Researcher: The target is endoribonuclease YbeY from an Armatimonadota bacterium: MKHRVLISNSTKRRPRTAPMREALEAMLDSEDQPPSEISILLTDADGIRRLNRGYRGIDHPTDVLSFPLGDGPEVSELQMLGDIAICLPVADKQAANNGIPLETELACLAVHGGLHLLGYDHRTEADRRAMNDKMNRIVASVGLIPAVAWSSNYSVRS

The starting minibinder is: MSKEERRKYLVRAYYAQLQIRALILKMKMKEDEDGEDYEDYIEELEEVREKLKDAENSDEEATKKALKEARKVIAEVNEELQ

Predicted starting complex, target first:
């Protein structure tokens, strides 16, 4: 109720986005954040590829990117955490591979990106497990069932 | 300004262009749904999108200025759509 999640969709697809909004709000509450703002953009492969090239130097689509605000324009009344971009075609493919609905995959990607905006990372295996456990609890708290092997979908083990 | 800082502004300018495209699509859909005229908002969004595109080929200060203006317009339109 105090947080603001701005969701934009530059594609012609119209997936349900309420679960993703609820999951990010739950994340901010569980992390004891002051009233905060996060932007989420749903885009296509071309859009995210150009963002990925500009931000990371990688001219290839990815599932999610996070852009922390850093020392951007000075503060409004809300804590401006930054921006998240999610690639719908990649999310579709990952949802199918994970055996979960697209809306659940979008919530997972959004919370993953949101935790990065809050400063979490996965430099160690312990950090990765902690981050994944946190994501799973948050997504479950809004009534979704995340994939057991969500993070290992990029692992080479089967 | 560093090379990395310049890249950050260009990336954010492109992100804003995608946000503007999303808003224009949403407003055109609302025109079809409710028959109301949102053309003034669409024109303002188109103007700031063109300024962002022009600034990418100009200099860093033009990009910063265009990005600040675009974010203001994006916020105003989002508030109206609520």
């Amino acid at each position: 109720m105090k947080h603001r999640v701005l969701i934009s969709n530059s594609t012609k697809r119209r997936p349900r986005t309420a679960p993703m909004r609820e999951a990010l709000e739950a994340m901010l509450d569980s992390e004891d954040q002051p009233p905060s703002e996060i932007s989420i953009l749903l885009t296509d492969a071309d859009g995210i590829r150009r963002l990925n090239r500009g931000y990371r130097g990688i001219d290839h689509p990815t599932d999610v990117l996070s852009f922390p605000l850093g020392d951007g324009p000075e503060v409004s009344e809300l804590q401006m955490l930054g921006d998240i971009a999610i690639c719908l075609p990649v999310a579709d493919k990952q949802a199918a591979n994970n055996g979960i609905p697209l809306e659940t995959e979008l919530a997972c990607l959004a919370v993953h990106g949101g935790l990065h905006l809050l400063g979490y990372d996965h430099r160690t295996e312990a950090d990765r497990r902690a981050m994944n456990d946190k994501m799973n609890r948050i997504v479950a708290s809004v009534g979704l069932i995340p994939a057991v092997a969500w993070s290992s979908n990029y692992s080479v083990r089967s | 300004m560093s090379k990395e800082e310049r890249r950050k502004y260009l990336v954010r300018a492109y992100y804003a262009q995608l946000q503007i495209r999303a808003l224009i699509l949403k407003m055109k859909m609302k025109e079809d749904e409710d028959g109301e005229d949102y053309e003034d908002y669409i024109e303002e969004l188109e103007e700031v999108r063109e300024k962002l595109k022009d600034a990418e080929n100009s200099d860093e200060e033009a990009t910063k200025k265009a990005l600040k203006e675009a974010r203001k317009v994006i916020a105003e339109v989002n508030e109206e759509l609520q």

Modeller: All structures and outcomes here are computed, not measured experimentally.

Researcher: Relative to the starting binder, would Tyr14His with Glu56Asp be expected to raise or lower binding?

Modeller: Lower it, most likely, so the start remains the current lead. In binder helix 1, Tyr14 rests against the target's helical Gly47, Arg50 and Leu51, whereas histidine only grazes that patch. In helix 2, Asp56 loses glutamate's salt bridge to target Arg50. Both replacements may lack the reach.

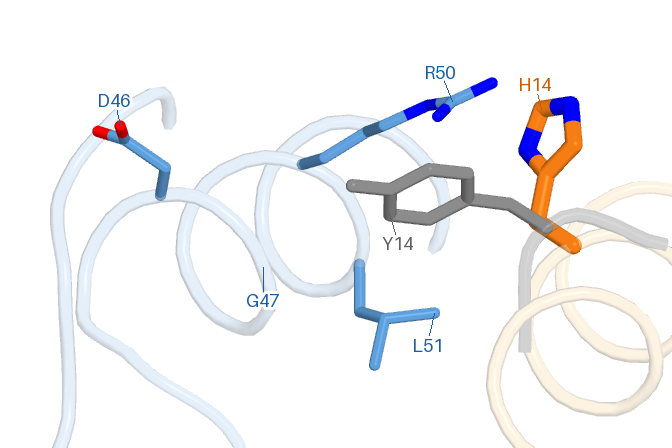
Tyr14His beside target Gly47, Arg50 and Leu51, with the old side chain gray, the new one orange and target residues blue. Only one of the repeated predictions is pictured each time, with dashes for its possible hydrogen bonds; a bond that most other predictions lack is treated as absent in the text.

Researcher: Is Arg21Lys with Leu25Met expected to be affinity-enhancing or affinity-reducing?

Modeller: Expected to be enhancing, and both mutations are kept. The old helix 1 residues scarcely met the target. Now Lys21 lies against its Ser10, and Met25 against its Ser10, Thr11 and Lys12. Flexible, unbranched methionine may follow this loop better than leucine, though either mutation could be responsible.

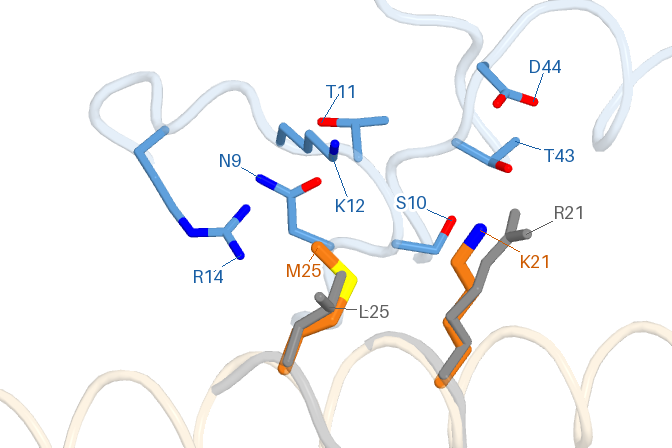
Leu25Met and Arg21Lys near target Ser10, Thr11 and Lys12.

Researcher: Is the Arg7Gln, Gln19Lys variant a weaker or stronger partner than the current lead?

Modeller: Weaker, the predictions suggest. Lys19 gains a hydrogen bond to target Ser39, but binder Tyr15 loses its own bond to that serine, so the gain may be merely an exchange. The shorter Gln7 also gives up most of arginine's contact with target Gly54.

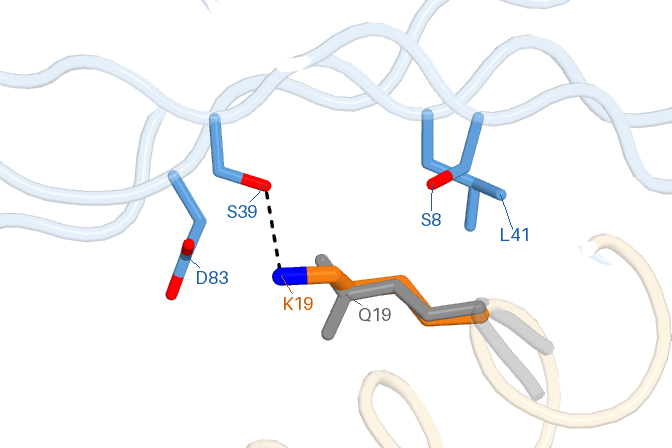
Gln19Lys near target Ser8, Ser39 and Leu41.

Researcher: Would Arg12Glu with Ala22Val be expected to raise or lower binding?

Modeller: Lower it sharply, most likely. In the current lead, Arg12 touches target Leu69, and Ala22 sits against target Ser8, Asn9 and Ser10. The variant cannot be placed reliably, so its contacts are unknown. Repulsion from nearby target Asp83 and crowding around valine are both possibilities.

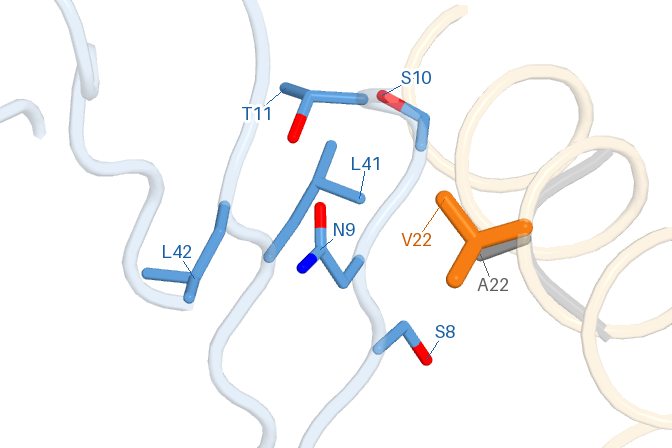
Ala22Val, with the variant laid onto the earlier design's pose, near target Ser8, Asn9 and Ser10.

Researcher: Is Leu18Ala with Ala22Val expected to enhance or reduce affinity?

Modeller: Expected to reduce it. Ala18 still meets target Leu41, and Val22 keeps alanine's neighbours, but binder Tyr14, Tyr15 and Met25 lose contacts with target Gly47, Ser39 and Ser10, respectively. Branched valine may nudge the helix. Since it permits a pose here, Arg12Glu probably contributed to the previous round's larger loss.

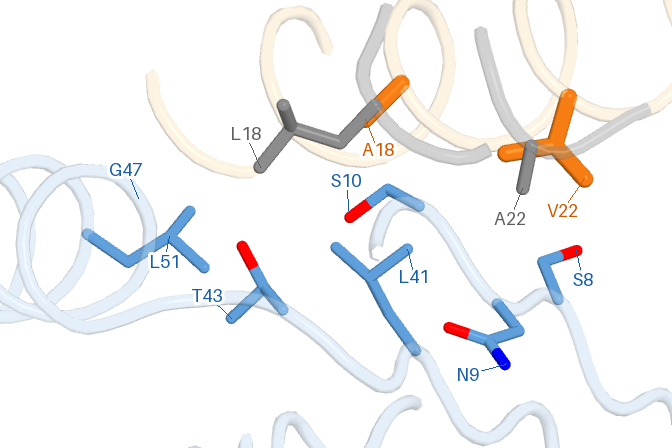
Ala22Val and Leu18Ala near target Ser8, Asn9, Ser10 and Leu41.

Researcher: Does Gln19Phe with Ala22Gln make a weaker or stronger partner?

Modeller: Much weaker, as modelled. Phe19 reaches target Leu6, Ile7, Ser8 and Ser39, on strands that glutamine hardly touched. However, Gln22 leaves target Ser8, binder Met25 loses much of its loop contact, and binder Glu56 loses its salt bridge. The added bulk may disturb how the whole binder sits.

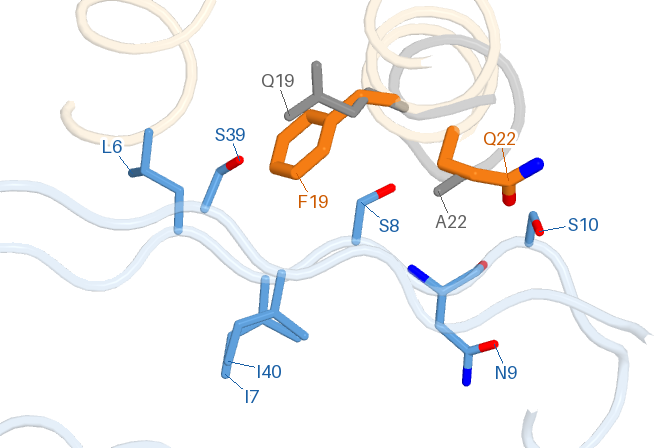
Gln19Phe and Ala22Gln along target Leu6 to Ser10.

Researcher: Would Tyr14Asp, Tyr15Phe and Met29Glu together raise or lower predicted binding?

Modeller: Lower it, most likely. Phe15 keeps the ring's contacts but, lacking a hydroxyl, loses hydrogen bonds to target Ser39 and the backbone of Leu41 and Ile84. Asp14 only brushes target Leu51. New salt bridges, from binder Glu29 to target Arg14 and binder Arg12 to target Asp71, apparently cannot compensate.

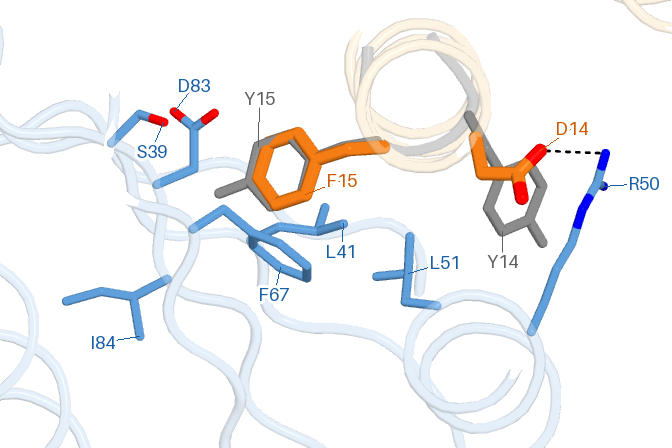
Tyr15Phe and Tyr14Asp near target Ser39, Leu41, Leu51 and Ile84.

Researcher: Is combining Val11Ile, Tyr15His and Leu18Gln expected to enhance or reduce affinity?

Modeller: Expected to reduce it greatly, with no dependable placement on the target. In the current lead, Val11 meets target Gly54, Tyr55 and Phe67, Leu18 meets target Leu41, and Tyr15 nestles among target Leu41, Leu51 and Phe67. This largely hydrophobic surface may suit the more polar combination poorly, but no single mutation can be blamed.

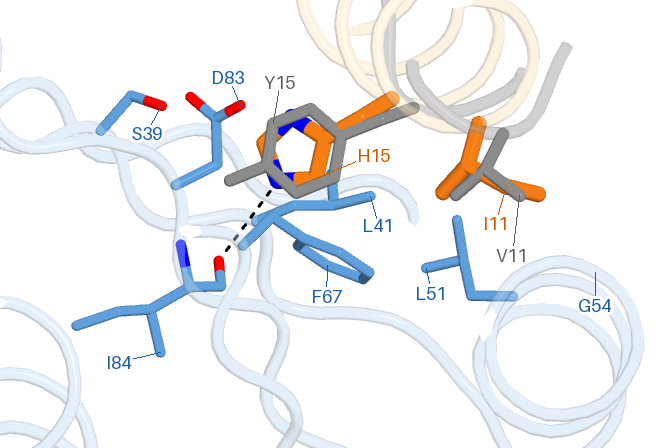
Tyr15His and Val11Ile near target Leu41, Leu51, Gly54 and Phe67.

Researcher: Is the Tyr15Val, Leu18Ala variant a weaker or stronger partner?

Modeller: Far weaker, by prediction. Val15 retains only target Leu51 and Asp83 as neighbours and makes none of tyrosine's hydrogen bonds. Ala18 still reaches target Leu41, but the binder shifts, as might be expected if Tyr15 anchors it.

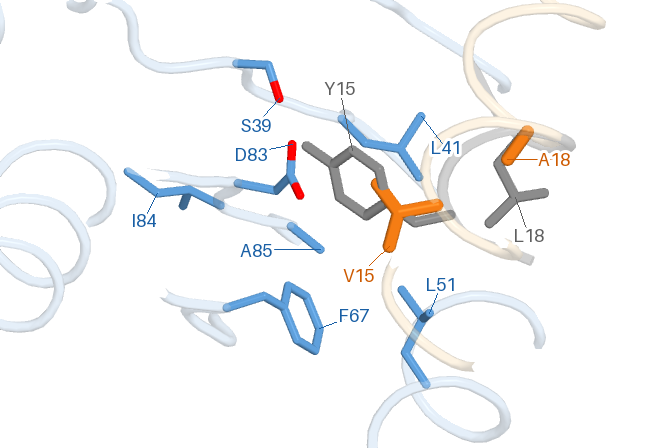
Tyr15Val and Leu18Ala near target Leu41, Leu51, Phe67 and Asp83.

Researcher: Would Leu18His, Lys21Glu and Met29Glu be expected to raise or lower binding?

Modeller: Lower it, most likely. His18 only skims target Leu41, Glu21 lets go of target Ser10, and binder Tyr15 loses its bond to target Ser39. Glu29 again replaces methionine's contact with target Arg14 by a salt bridge, which seems too little to offset the losses.

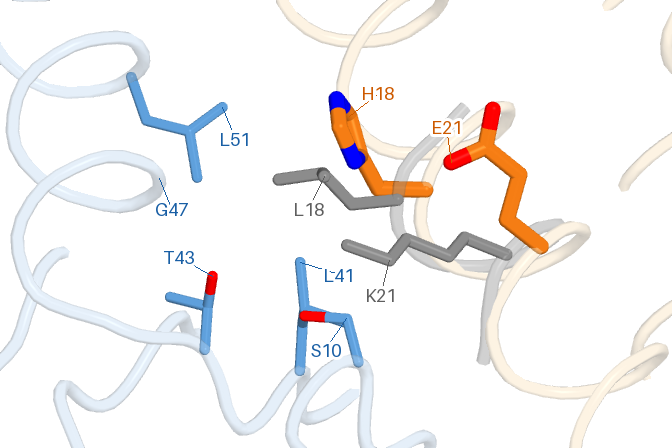
Leu18His and Lys21Glu near target Ser10 and Leu41.

Researcher: Is Lys8Arg with Ala22Phe expected to be affinity-enhancing or affinity-reducing?

Modeller: Expected to be strongly reducing. Arg8 hydrogen-bonds to the backbone of target Tyr55, where lysine had no lasting contact. But Phe22 and binder Met25 both lose target Ser10, and binder Val11 loses target Phe67. Position 22 may have too little room for a ring.

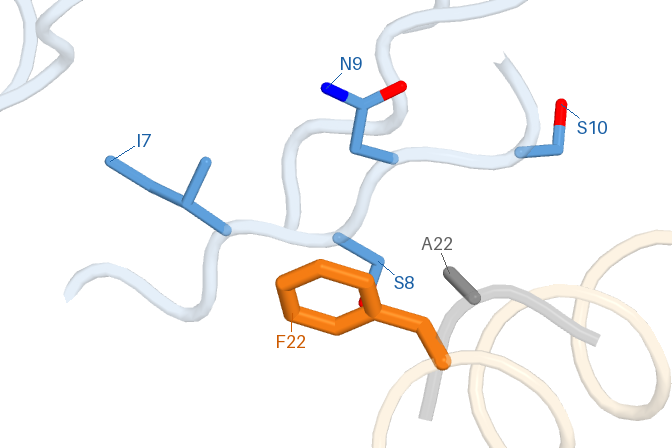
Ala22Phe beside target Ser8, Asn9 and Ser10.

Researcher: Does Tyr15Phe with Met25Tyr give a weaker or stronger partner?

Modeller: A much weaker one is predicted. Phe15 again fills tyrosine's place without its hydrogen bonds. Tyr25 abandons target Ser10, Thr11 and Lys12 and just grazes target Arg14, perhaps because a rigid ring fits that loop poorly. Both losses could matter.

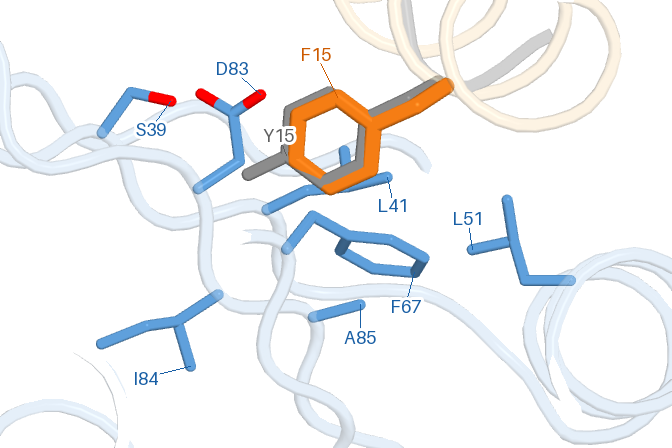
Tyr15Phe among target Ser39, Leu41, Phe67 and Ile84.

Researcher: Would Arg12Gln with Glu56Arg raise or lower predicted binding?

Modeller: Lower it, most likely. Gln12 hardly reaches target Leu69, Arg56 forfeits the salt bridge to target Arg50, and binder Tyr15 loses its bond to target Ser39. In helix 3, binder Asn78 and Glu79 pick up target Ile7 and Arg4, apparently without making up the difference.

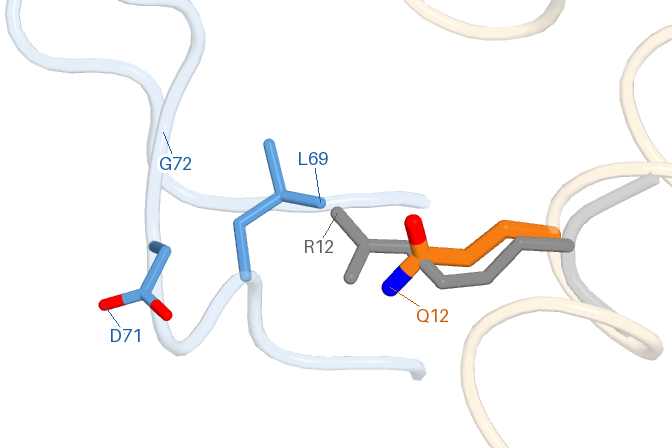
Arg12Gln near target Leu69, Asp71 and Gly72.

Researcher: Are Ala22Gly, Ala75Arg and Asn78His together expected to enhance or reduce affinity?

Modeller: Expected to enhance it, and all three join the current lead. Two previously unengaged helix 3 positions now reach the target's strands. Arg75 forms a salt bridge with target Glu37, despite the like charge of target Arg4 nearby. His78 lies against target Leu6 and Ile7 and hydrogen-bonds to its Ser8. Gly22 touches less than alanine did, but may let its helix settle closer. These contributions cannot be separated.

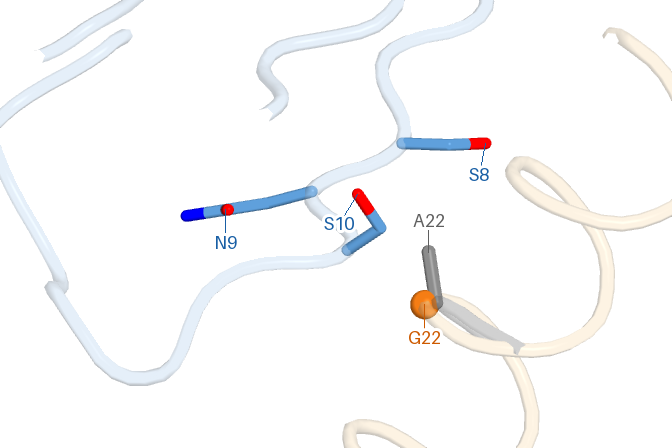
Ala22Gly beside target Ser8, Asn9 and Ser10.

Researcher: Is the Arg12Met, Glu56Lys variant a weaker or stronger partner?

Modeller: Apparently neither, as modelled, so the current lead stays. Met12 loses arginine's salt bridge to target Asp83 and its bond to the target's Pro68 backbone. Lys56 puts a like charge beside target Arg50. The contacts don't explain why this is tolerated when Arg12Gln with Glu56Arg is not, but neither bridge looks essential here.

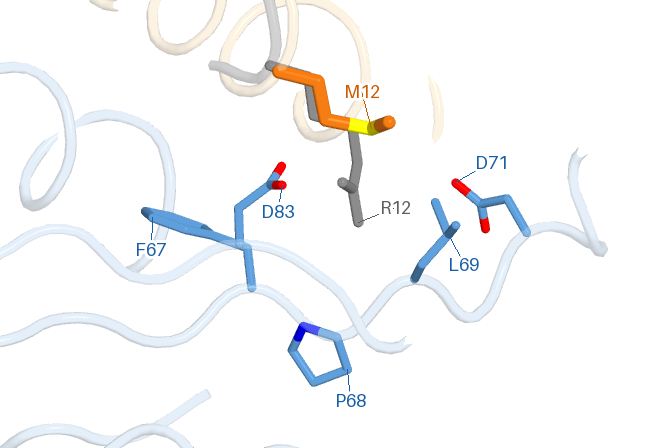
Arg12Met near target Pro68, Asp71 and Asp83.

Researcher: Would Gln19Met with Glu60Asp be expected to raise or lower binding?

Modeller: Raise it, most likely, and both are carried forward. Gln19 leaned only on target Ser8, while Met19 adds target Leu6 and Leu41, plus a backbone hydrogen bond with that serine. Binder Tyr9 also gains target Asp71 and Pro73, and binder Arg12 pairs with target Glu74. Position 60 makes no lasting contact either way, so methionine's hydrophobic fit is the likelier cause, though it is not isolated.

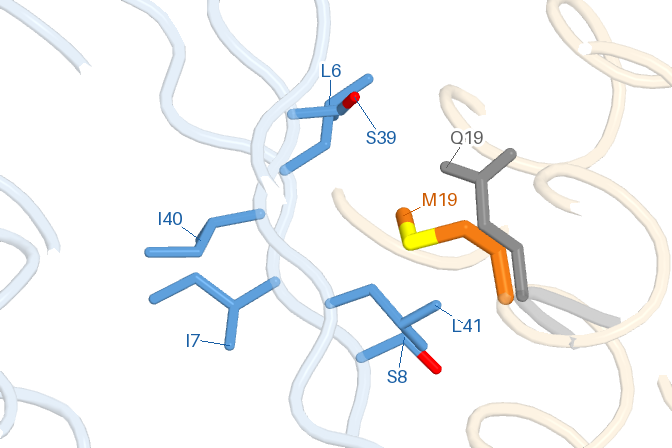
Gln19Met near target Leu6, Ser8 and Leu41.

Researcher: Are Tyr14Glu, Leu18Asn and Ile74Leu together expected to enhance or reduce affinity?

Modeller: Expected to do neither, and they are not kept. Glu14 gives up target Gly47 but holds its Leu51 and forms a salt bridge with its Arg50, which the shorter aspartate did not. Asn18 still meets target Leu41, while Leu74 slips from target Leu6. Gains and losses may cancel.

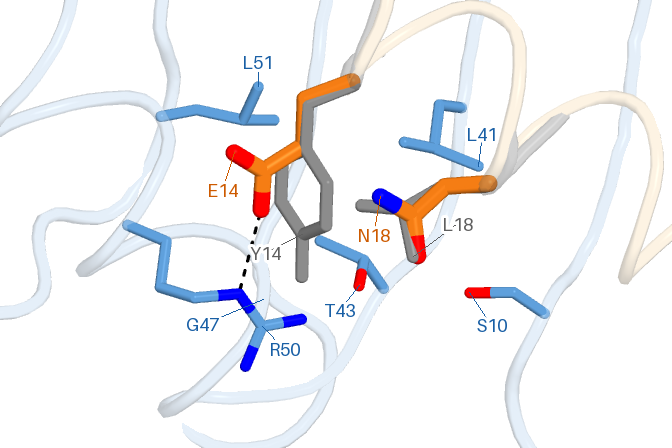
Leu18Asn and Tyr14Glu near target Leu41, Arg50 and Leu51.

Researcher: Is the Leu18Tyr, Gly22Pro, Arg75Asp variant a weaker or stronger partner?

Modeller: Far weaker, the predictions indicate. Asp75 faces target Glu37 with a like charge where arginine made a salt bridge, and loses target Leu6 and Val75. Pro22 touches target Asn9 but may distort helix 1. Tyr18 keeps leucine's contacts and adds target Ser10, while binder Tyr9 loses target Asp71 and Pro73.

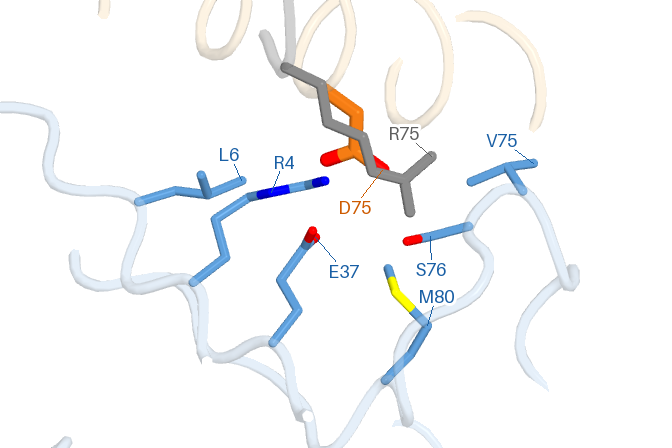
Arg75Asp near target Arg4, Leu6, Glu37 and Val75.

Researcher: Which design comes out best overall?

Modeller: The one carrying Gln19Met, Arg21Lys, Ala22Gly, Leu25Met, Glu60Asp, Ala75Arg and Asn78His, which is predicted to bind far better than the start, with a confidently modelled interface: MSKEERRKYLVRAYYAQLMIKGLIMKMKMKEDEDGEDYEDYIEELEEVREKLKDAENSDDEATKKALKEARKVIREVHEELQ

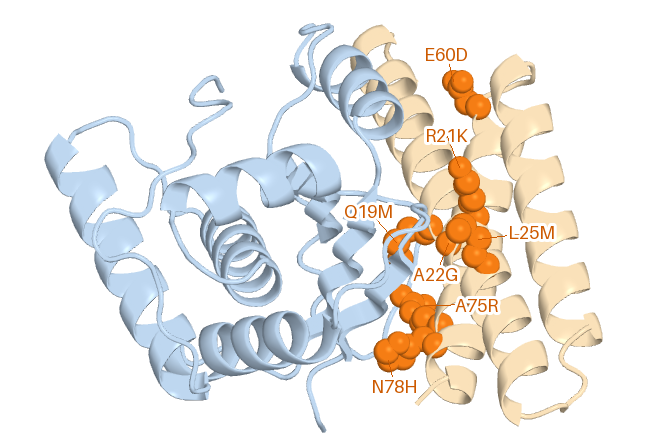
The final complex, with the target pale blue, the binder pale orange and side chains that differ from the start as orange spheres.

Researcher: What does this target want from a binder?

Modeller: Mutations always came in groups, so individual preferences are inferences. The predictions favor an interface centred on binder Tyr15, with its ring among target Leu41, Leu51 and Phe67 and its hydroxyl bonding to the target's strands. Around it, they favor hydrophobic contact from binder Val11, Tyr14, Leu18 and Met19, although Glu14 and Asn18 are tolerated together. Along the target's Ser8 to Lys12 stretch, they favor a tiny residue at binder position 22, flanked by flexible Lys21 and Met25. On helix 3, they favor Arg75 opposite target Glu37 and His78 against target Leu6.

They disfavor designs that replace binder Tyr15, put bulk or proline at 22 or a ring at 25, or place acidic residues at 12 or 75. The salt bridges from binder positions 12 and 56 appear dispensable, and adding one at the edge is not predicted to make up for lost central contacts.